Engineer: The target is a DUF7668 domain-containing protein from Pseudomonas: MHVEHKLITKKLHDITDLLASADYESLSNMCNGVRLNTEEIEHAIEEYGETLIPVPWSELTSAIIVEIINSIPKAWSVTCPLWSKAEGKSDLTLELTIIATPSGELTVELDNIHVL

The starting minibinder is: SEKERREIYRRMHELAHELVYAGYTEEETRAIVQEEYGGLLPPAVFNAKLDEIMELVGYRARDFAARQ

Modelled complex:
């Protein structure tokens, strides 16, 4: 659990930084795009109307990471508020599914970006 | 205040999210969220938000399960 938590937090850090820099190509390469493709993500952020900034590291360590019962392979559901220049911690929320591969590497699915 | 209300919504969502992914039924989840947060909001506001939360979290959980 401790090692997996650190790895999940690092993935979350990388993803939130890419969202803040609008680097959707890198984001697409990192994620499977199962639920949302990068065009849909861009549209969701544009519709929200605020400029995203990086999520502070201290907030990433407090992100909600929930292990999914009985998943094979092992998976986690992650919820993280995004940050904007105007608001700091915003109502715009990133939802991810993190899945362990047989090699132990984590893959990412972008589930949603929405106001809770 | 509006900030306080939004924080209550966030906490309700977090609790529902944890319970659903831990295998609690919708009925069980609603009951637990009601016990914890039901007294913090007017009943109509609480129920409307809980309905919204259960729909969002339930859809996400079912979608993941369907892809397994």
């Amino acid at each position: 659990m401790h090692v997996e938590h650190k790895l999940i937090t690092k993935k979350l850090h990388d993803i939130t930084d890419l969202l803040a820099s609008a680097d959707y190509e890198s984001l697409s390469n990192m994620c499977n795009g199962v639920r949302l493709n990068t065009e849909e993500i861009e549209h969701a952020i544009e519709e929200y109307g605020e400029t995203l900034i990086p999520v502070p590291w201290s907030e990433l360590t407090s992100a909600i990471i929930v292990e999914i019962i009985n998943s094979i392979p092992k998976a986690w559901s992650v919820t993280c508020p995004l940050w904007s220049k105007a608001e700091g911690k915003s109502d715009l929320t990133l939802e991810l599914t993190i899945i362990a591969t047989p090699s132990g590497e984590l893959t990412v699915e972008l589930d949603n970006i929405h106001v809770l | 205040s509006e900030k306080e209300r939004r924080e209550i919504y966030r906490r309700m969502h977090e609790l529902a999210h944890e319970l659903v992914y831990a295998g609690y039924t919708e009925e069980e989840t609603r009951a637990i969220v009601q016990e914890e947060y039901g007294g913090l909001l007017p009943p109509a506001v609480f129920n409307a938000k809980l309905d919204e939360i259960m729909e969002l979290v339930g859809y996400r959980a079912r979608d993941f399960a369907a892809r397994q």

Analyst: Every structure and effect on binding here is a computed prediction, presumably a reasonable guess, but not a measurement.

Engineer: Binder E14, in helix 1, rests against target I64. Is the E14I mutant going to bind worse?

Analyst: No, it is predicted to bind about equally, so the start remains the working design. Isoleucine also meets I64, while binder L56 and R60 each lose a contact. Glutamate's carbon stem may already supply what that spot needs.

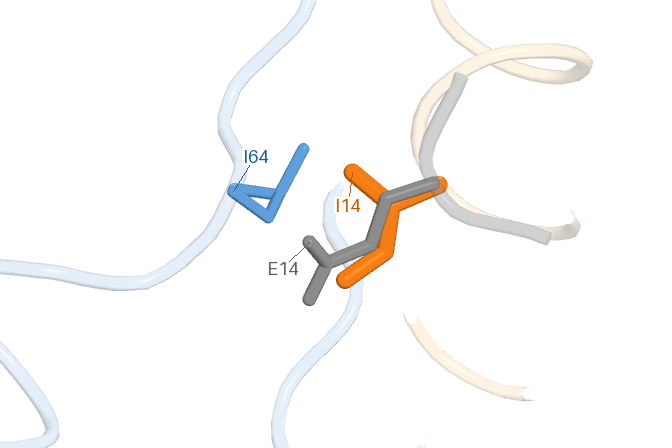
E14I beside target I64, with the old side chain gray, the new one orange and target residues blue. Only one of the repeated predictions is pictured each time, with dashes for its possible hydrogen bonds; only those that persist from model to model count as bonds in the text.

Engineer: Binder Y21 lies against target I68 and S77, with a backbone-to-backbone hydrogen bond to I69. Where does Y21F stand relative to the working design?

Analyst: Ahead in predicted binding, so it is carried forward. Phenylalanine keeps those contacts, and they don't explain the gain. Possibly the partly nonpolar site prefers a ring without a hydroxyl.

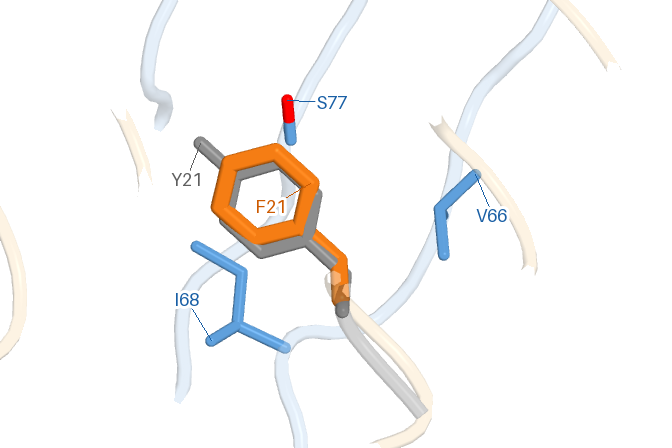
Y21F with target V66, I68 and S77.

Engineer: Say we put in E18D, where the binder's glutamate leans on target V66. Gain, loss or no real change?

Analyst: A predicted loss, so E18 stays. Aspartate still reaches V66, but it is one carbon shorter and probably offers less nonpolar surface while holding its charge nearer the valine.

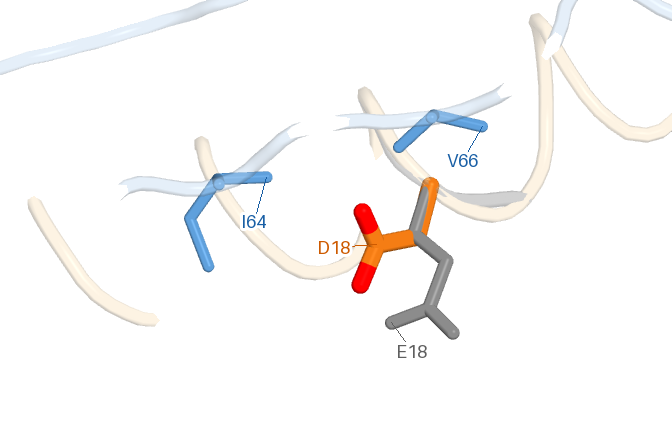
E18D with target I64 and V66.

Engineer: Binder G39, in helix 2, has no consistent contact with the target. Will G39D bind worse?

Analyst: No, about equally in the predictions, and the glycine stays. Aspartate finds no lasting partner either, as expected away from the interface.

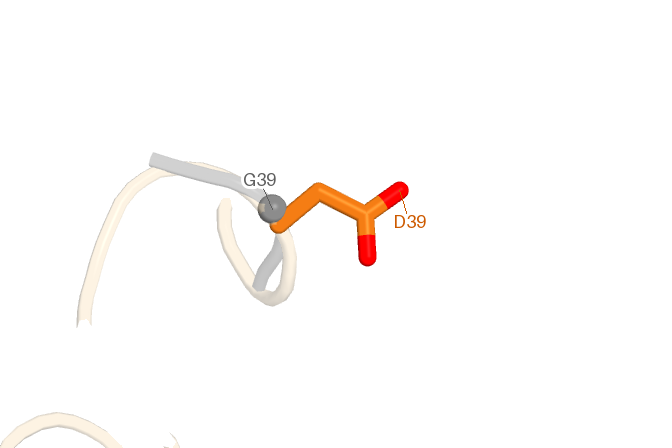
G39D, with no target residue near enough to draw.

Engineer: Binder F21 has its ring against target I68 and S77. Where does F21Q stand against the working design?

Analyst: Far behind in predicted binding, so F21 stays. The mutant cannot be placed reliably on the target, leaving no contacts to interpret. A flexible, polar amide is presumably a poor substitute for a flat hydrophobic ring.

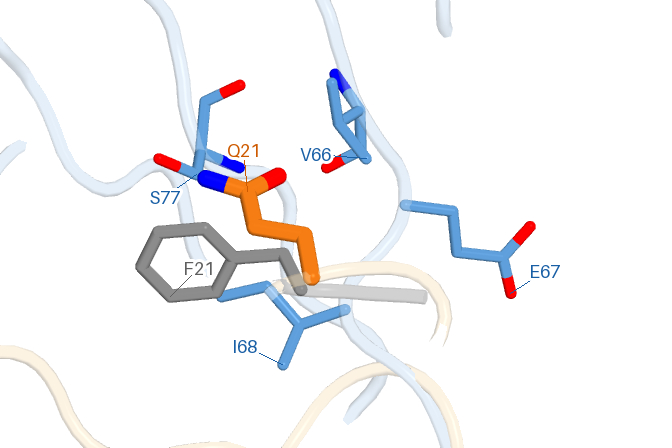
F21Q laid onto the earlier design's pose, with target V66, E67, I68 and S77.

Engineer: Binder H17 sits against target V66, S77 and T79 and hydrogen-bonds to S77. Suppose we make H17V: gain, loss or no real change?

Analyst: A computed gain, and the working design becomes H17V/Y21F. Valine only grazes those residues and target E95, and the hydrogen bond goes. Elsewhere, binder R6 gains a salt bridge to target E87, binder H13 settles against target E95, and binder R60 hydrogen-bonds to target T97. A smaller residue may let the helices seat better on the target's strands.

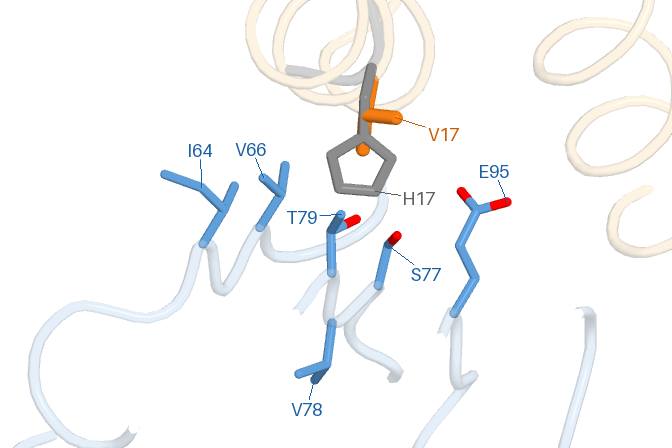
H17V with target I64, V66, S77, V78, T79 and E95.

Engineer: Binder K49, in helix 3, just brushes target L116. Is K49E going to bind worse?

Analyst: Yes, far worse by prediction, so lysine stays. Glutamate makes no stable contact. Binder R6 loses target E87 and binder H13 loses target E95, although binder R60 gains hydrogen bonds. L116 ends the modelled target chain, so its terminal carboxylate may welcome a positive charge and repel a negative one.

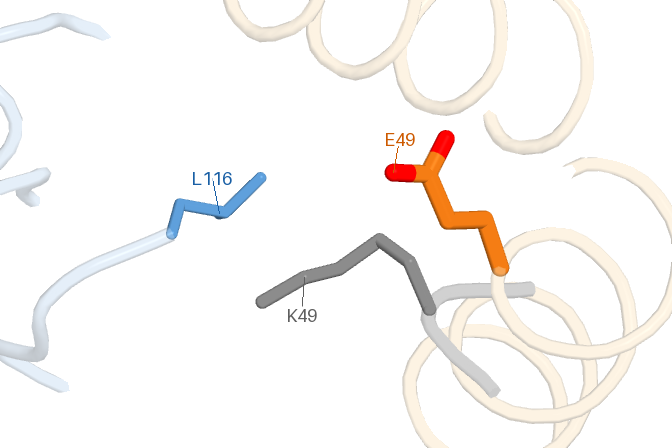
K49E with target L116.

Engineer: Binder V17 lightly contacts target V66, S77, T79 and E95. Where would V17Y place relative to the working design?

Analyst: Far behind in modelled binding, and valine is kept. No dependable bound arrangement emerges. With valine ahead of histidine and tyrosine faring so poorly, the likely explanation is limited room.

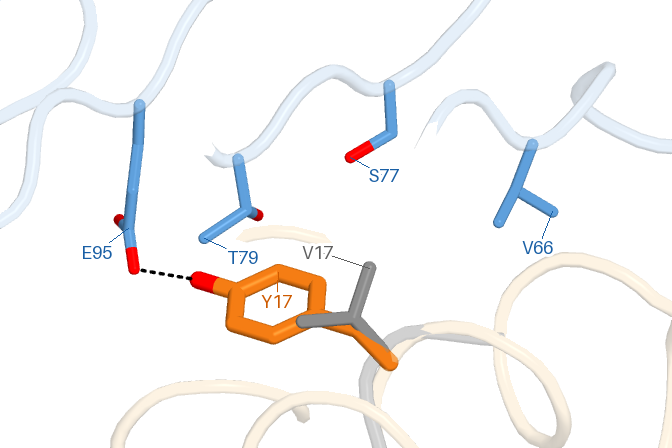
V17Y with target V66, S77, T79 and E95.

Engineer: Binder F64, in helix 3, nestles among target I68, S71, A75 and T97. Say we introduce F64W. Gain, loss or neither?

Analyst: No real change is predicted, so F64 stays. Tryptophan keeps those partners and also reaches target I99. The patch seems to accept a larger ring without rewarding it.

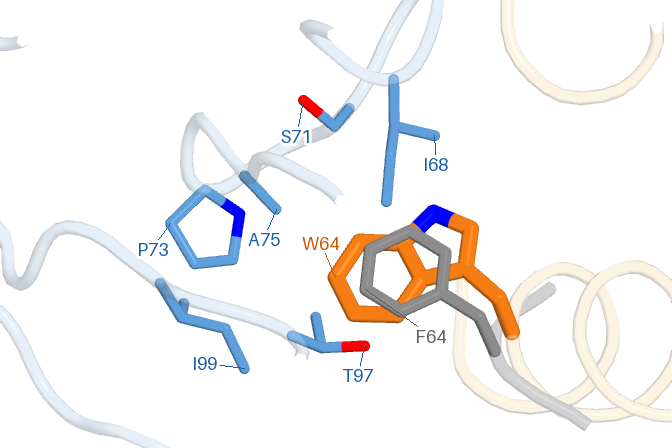
F64W with target I68, S71, P73, A75, T97 and I99.

Engineer: Binder Y59, also in helix 3, lies along target R35 and hydrogen-bonds to it. Will Y59S bind worse?

Analyst: No, it is predicted to bind better, making the working design H17V/Y21F/Y59S. Serine gives up the ring contact but still hydrogen-bonds to R35. A small hydroxyl side chain may satisfy this loop arginine with less crowding.

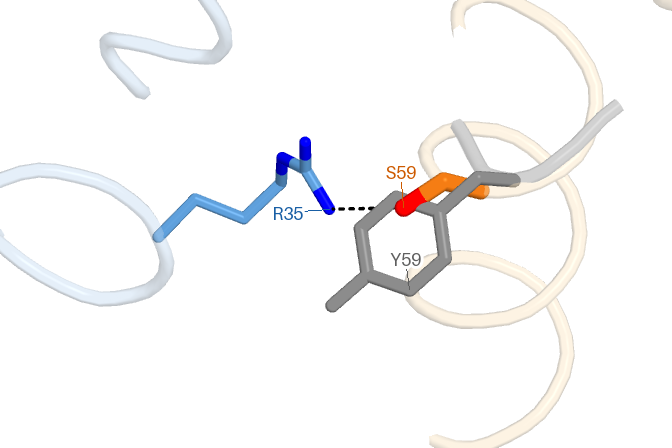
Y59S with target R35.

Engineer: Binder E18 still touches target V66. Where does E18I stand against the working design?

Analyst: Level in the predictions, so the swap is not adopted. Isoleucine contacts both target I64 and V66. Given the aspartate result, this position may need enough nonpolar surface, which either isoleucine or glutamate's stem can provide.

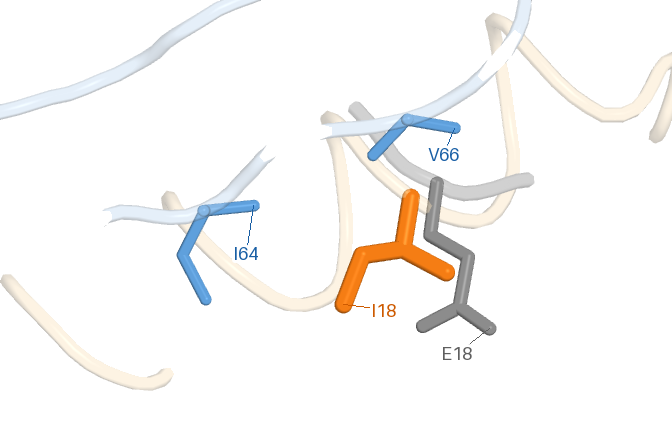
E18I with target I64 and V66.

Engineer: Binder H13, in helix 1, contacts target E95 and L116, with a hydrogen bond to E95. With H13F, is there a gain, a loss or no real change?

Analyst: No real change in computed binding, and histidine stays. Phenylalanine loses the hydrogen bond but spreads over target T79, E95, H114 and L116, while binder R60 picks up contact with target R35. Broader packing may offset the lost polar interaction.

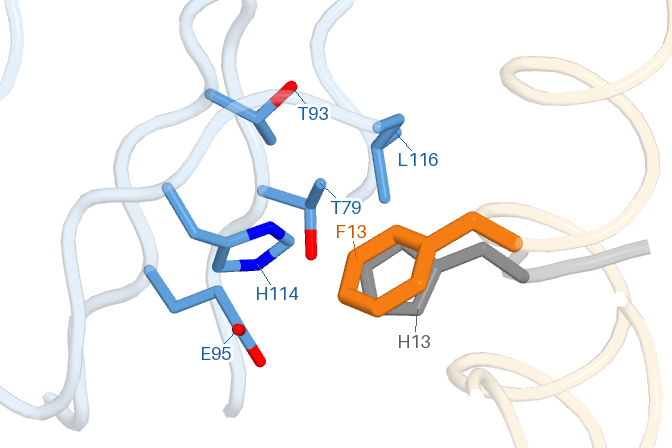
H13F with target T79, T93, E95, H114 and L116.

Engineer: Binder E14 still rests on target I64. Is E14W going to bind worse?

Analyst: Yes, the prediction is much worse, so E14 remains. Tryptophan touches target I64, T79 and P81, and binder D63 gains contact with target R35. However, binder H13 loses its packing against target E95, and binder R60 its hydrogen bond to target T97. Since isoleucine is tolerated, the bulky ring probably shifts the rest of the interface.

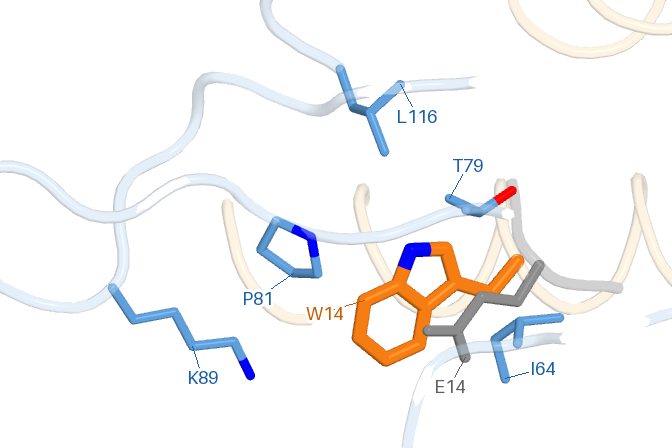
E14W with target I64, T79, P81, K89 and L116.

Engineer: Binder A22, in helix 1, only skims target I69. Where does A22T fall relative to the working design?

Analyst: Ahead by prediction, giving H17V/Y21F/A22T/Y59S. Threonine lightly touches target V66, E67 and I69. It may fill a little space along that strand, though such faint contacts don't settle the reason.

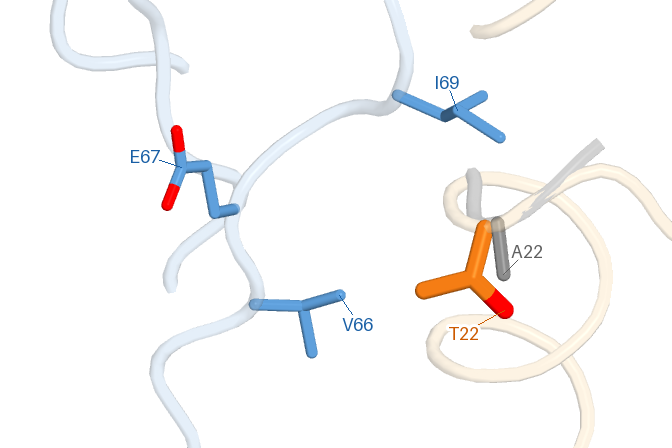
A22T with target V66, E67 and I69.

Engineer: Binder R6, early in helix 1, forms salt bridges with target E87 and D91 and lies against the latter. Say we make R6S. Gain, loss or no real change?

Analyst: No real change is expected, and arginine stays. Serine loses both bridges and scarcely reaches D91. Salt bridges to surface loops may add little, because water competes for the charges.

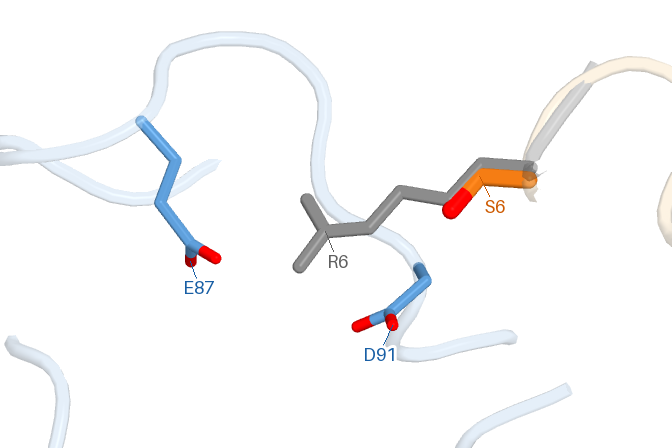
R6S with target E87 and D91.

Engineer: Binder Y9, a turn further along, leans on target L116. Will Y9L bind worse?

Analyst: No, about equally as modelled, so Y9 is retained. Leucine also meets L116, and binder F64 gains contact with target I99. A hydrophobic side chain seems sufficient here, with or without a ring.

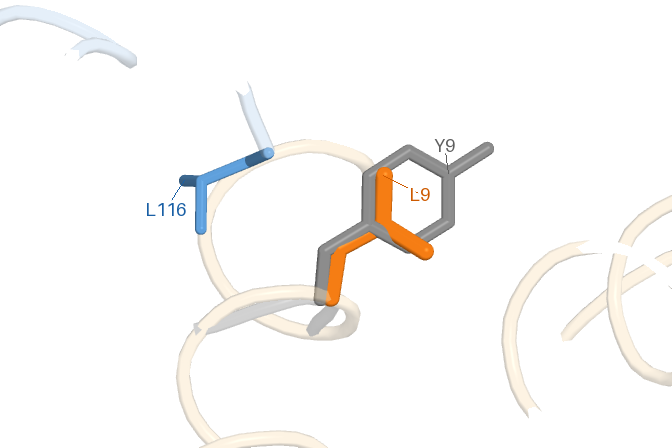
Y9L with target L116.

Engineer: Binder F21 still covers target I68 and S77, its backbone hydrogen-bonded to I69. Where does F21I stand against the working design?

Analyst: Far behind in predicted binding, so phenylalanine stays. As with glutamine, there is no trustworthy placement on the target. Hydrophobicity alone seems insufficient, and the flat ring shared by tyrosine and phenylalanine probably matters.

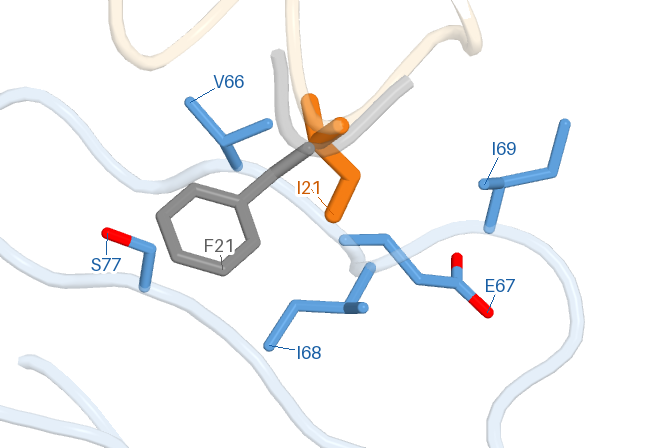
F21I laid onto the earlier design's pose, with target V66, E67, I68, I69 and S77.

Engineer: Which design comes out best overall?

Analyst: H17V/Y21F/A22T/Y59S, predicted to bind far better than the start, with a confidently modelled interface. Its sequence is: SEKERREIYRRMHELAVELVFTGYTEEETRAIVQEEYGGLLPPAVFNAKLDEIMELVGSRARDFAARQ

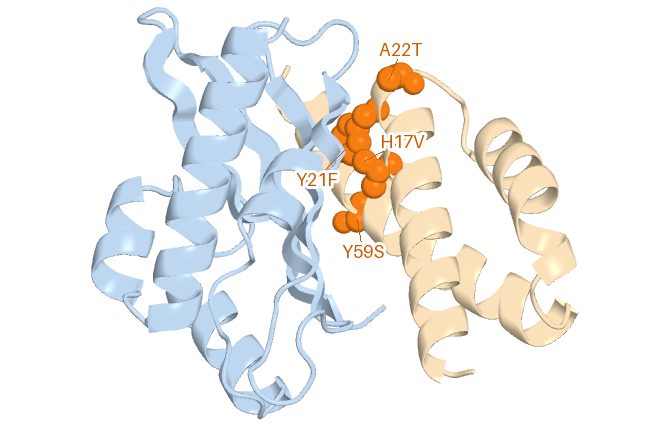
The whole final complex, with the target pale blue, the binder pale orange and the side chains that differ from the start as orange spheres.

Engineer: What does this target want from a binder?

Analyst: The predictions favor helices 1 and 3 fitting against its strands and neighboring loops. On helix 1, that means an aromatic ring at 21, preferably phenylalanine, against target I68 and S77, with a compact valine at 17 and threonine at 22. On helix 3, they favor lysine over glutamate at 49, near target L116, and a small hydrogen-bonding serine at 59, facing target R35. Either phenylalanine or tryptophan serves at binder position 64.

The modelled interface also includes salt bridges from binder R60 to target E95 and D111, binder D63 to target R35, and binder R67 to target E109, though no swap tests their importance. Binder positions 6, 9, 13 and 39 tolerate the alternatives tried.

In the binder, the predictions disfavor large rings at 14 and 17, aspartate at 18, losing the ring at 21 and a negative charge at 49. Extra contacts alone often bring no predicted gain, and a smaller side chain that fits can do better than a larger one that touches more.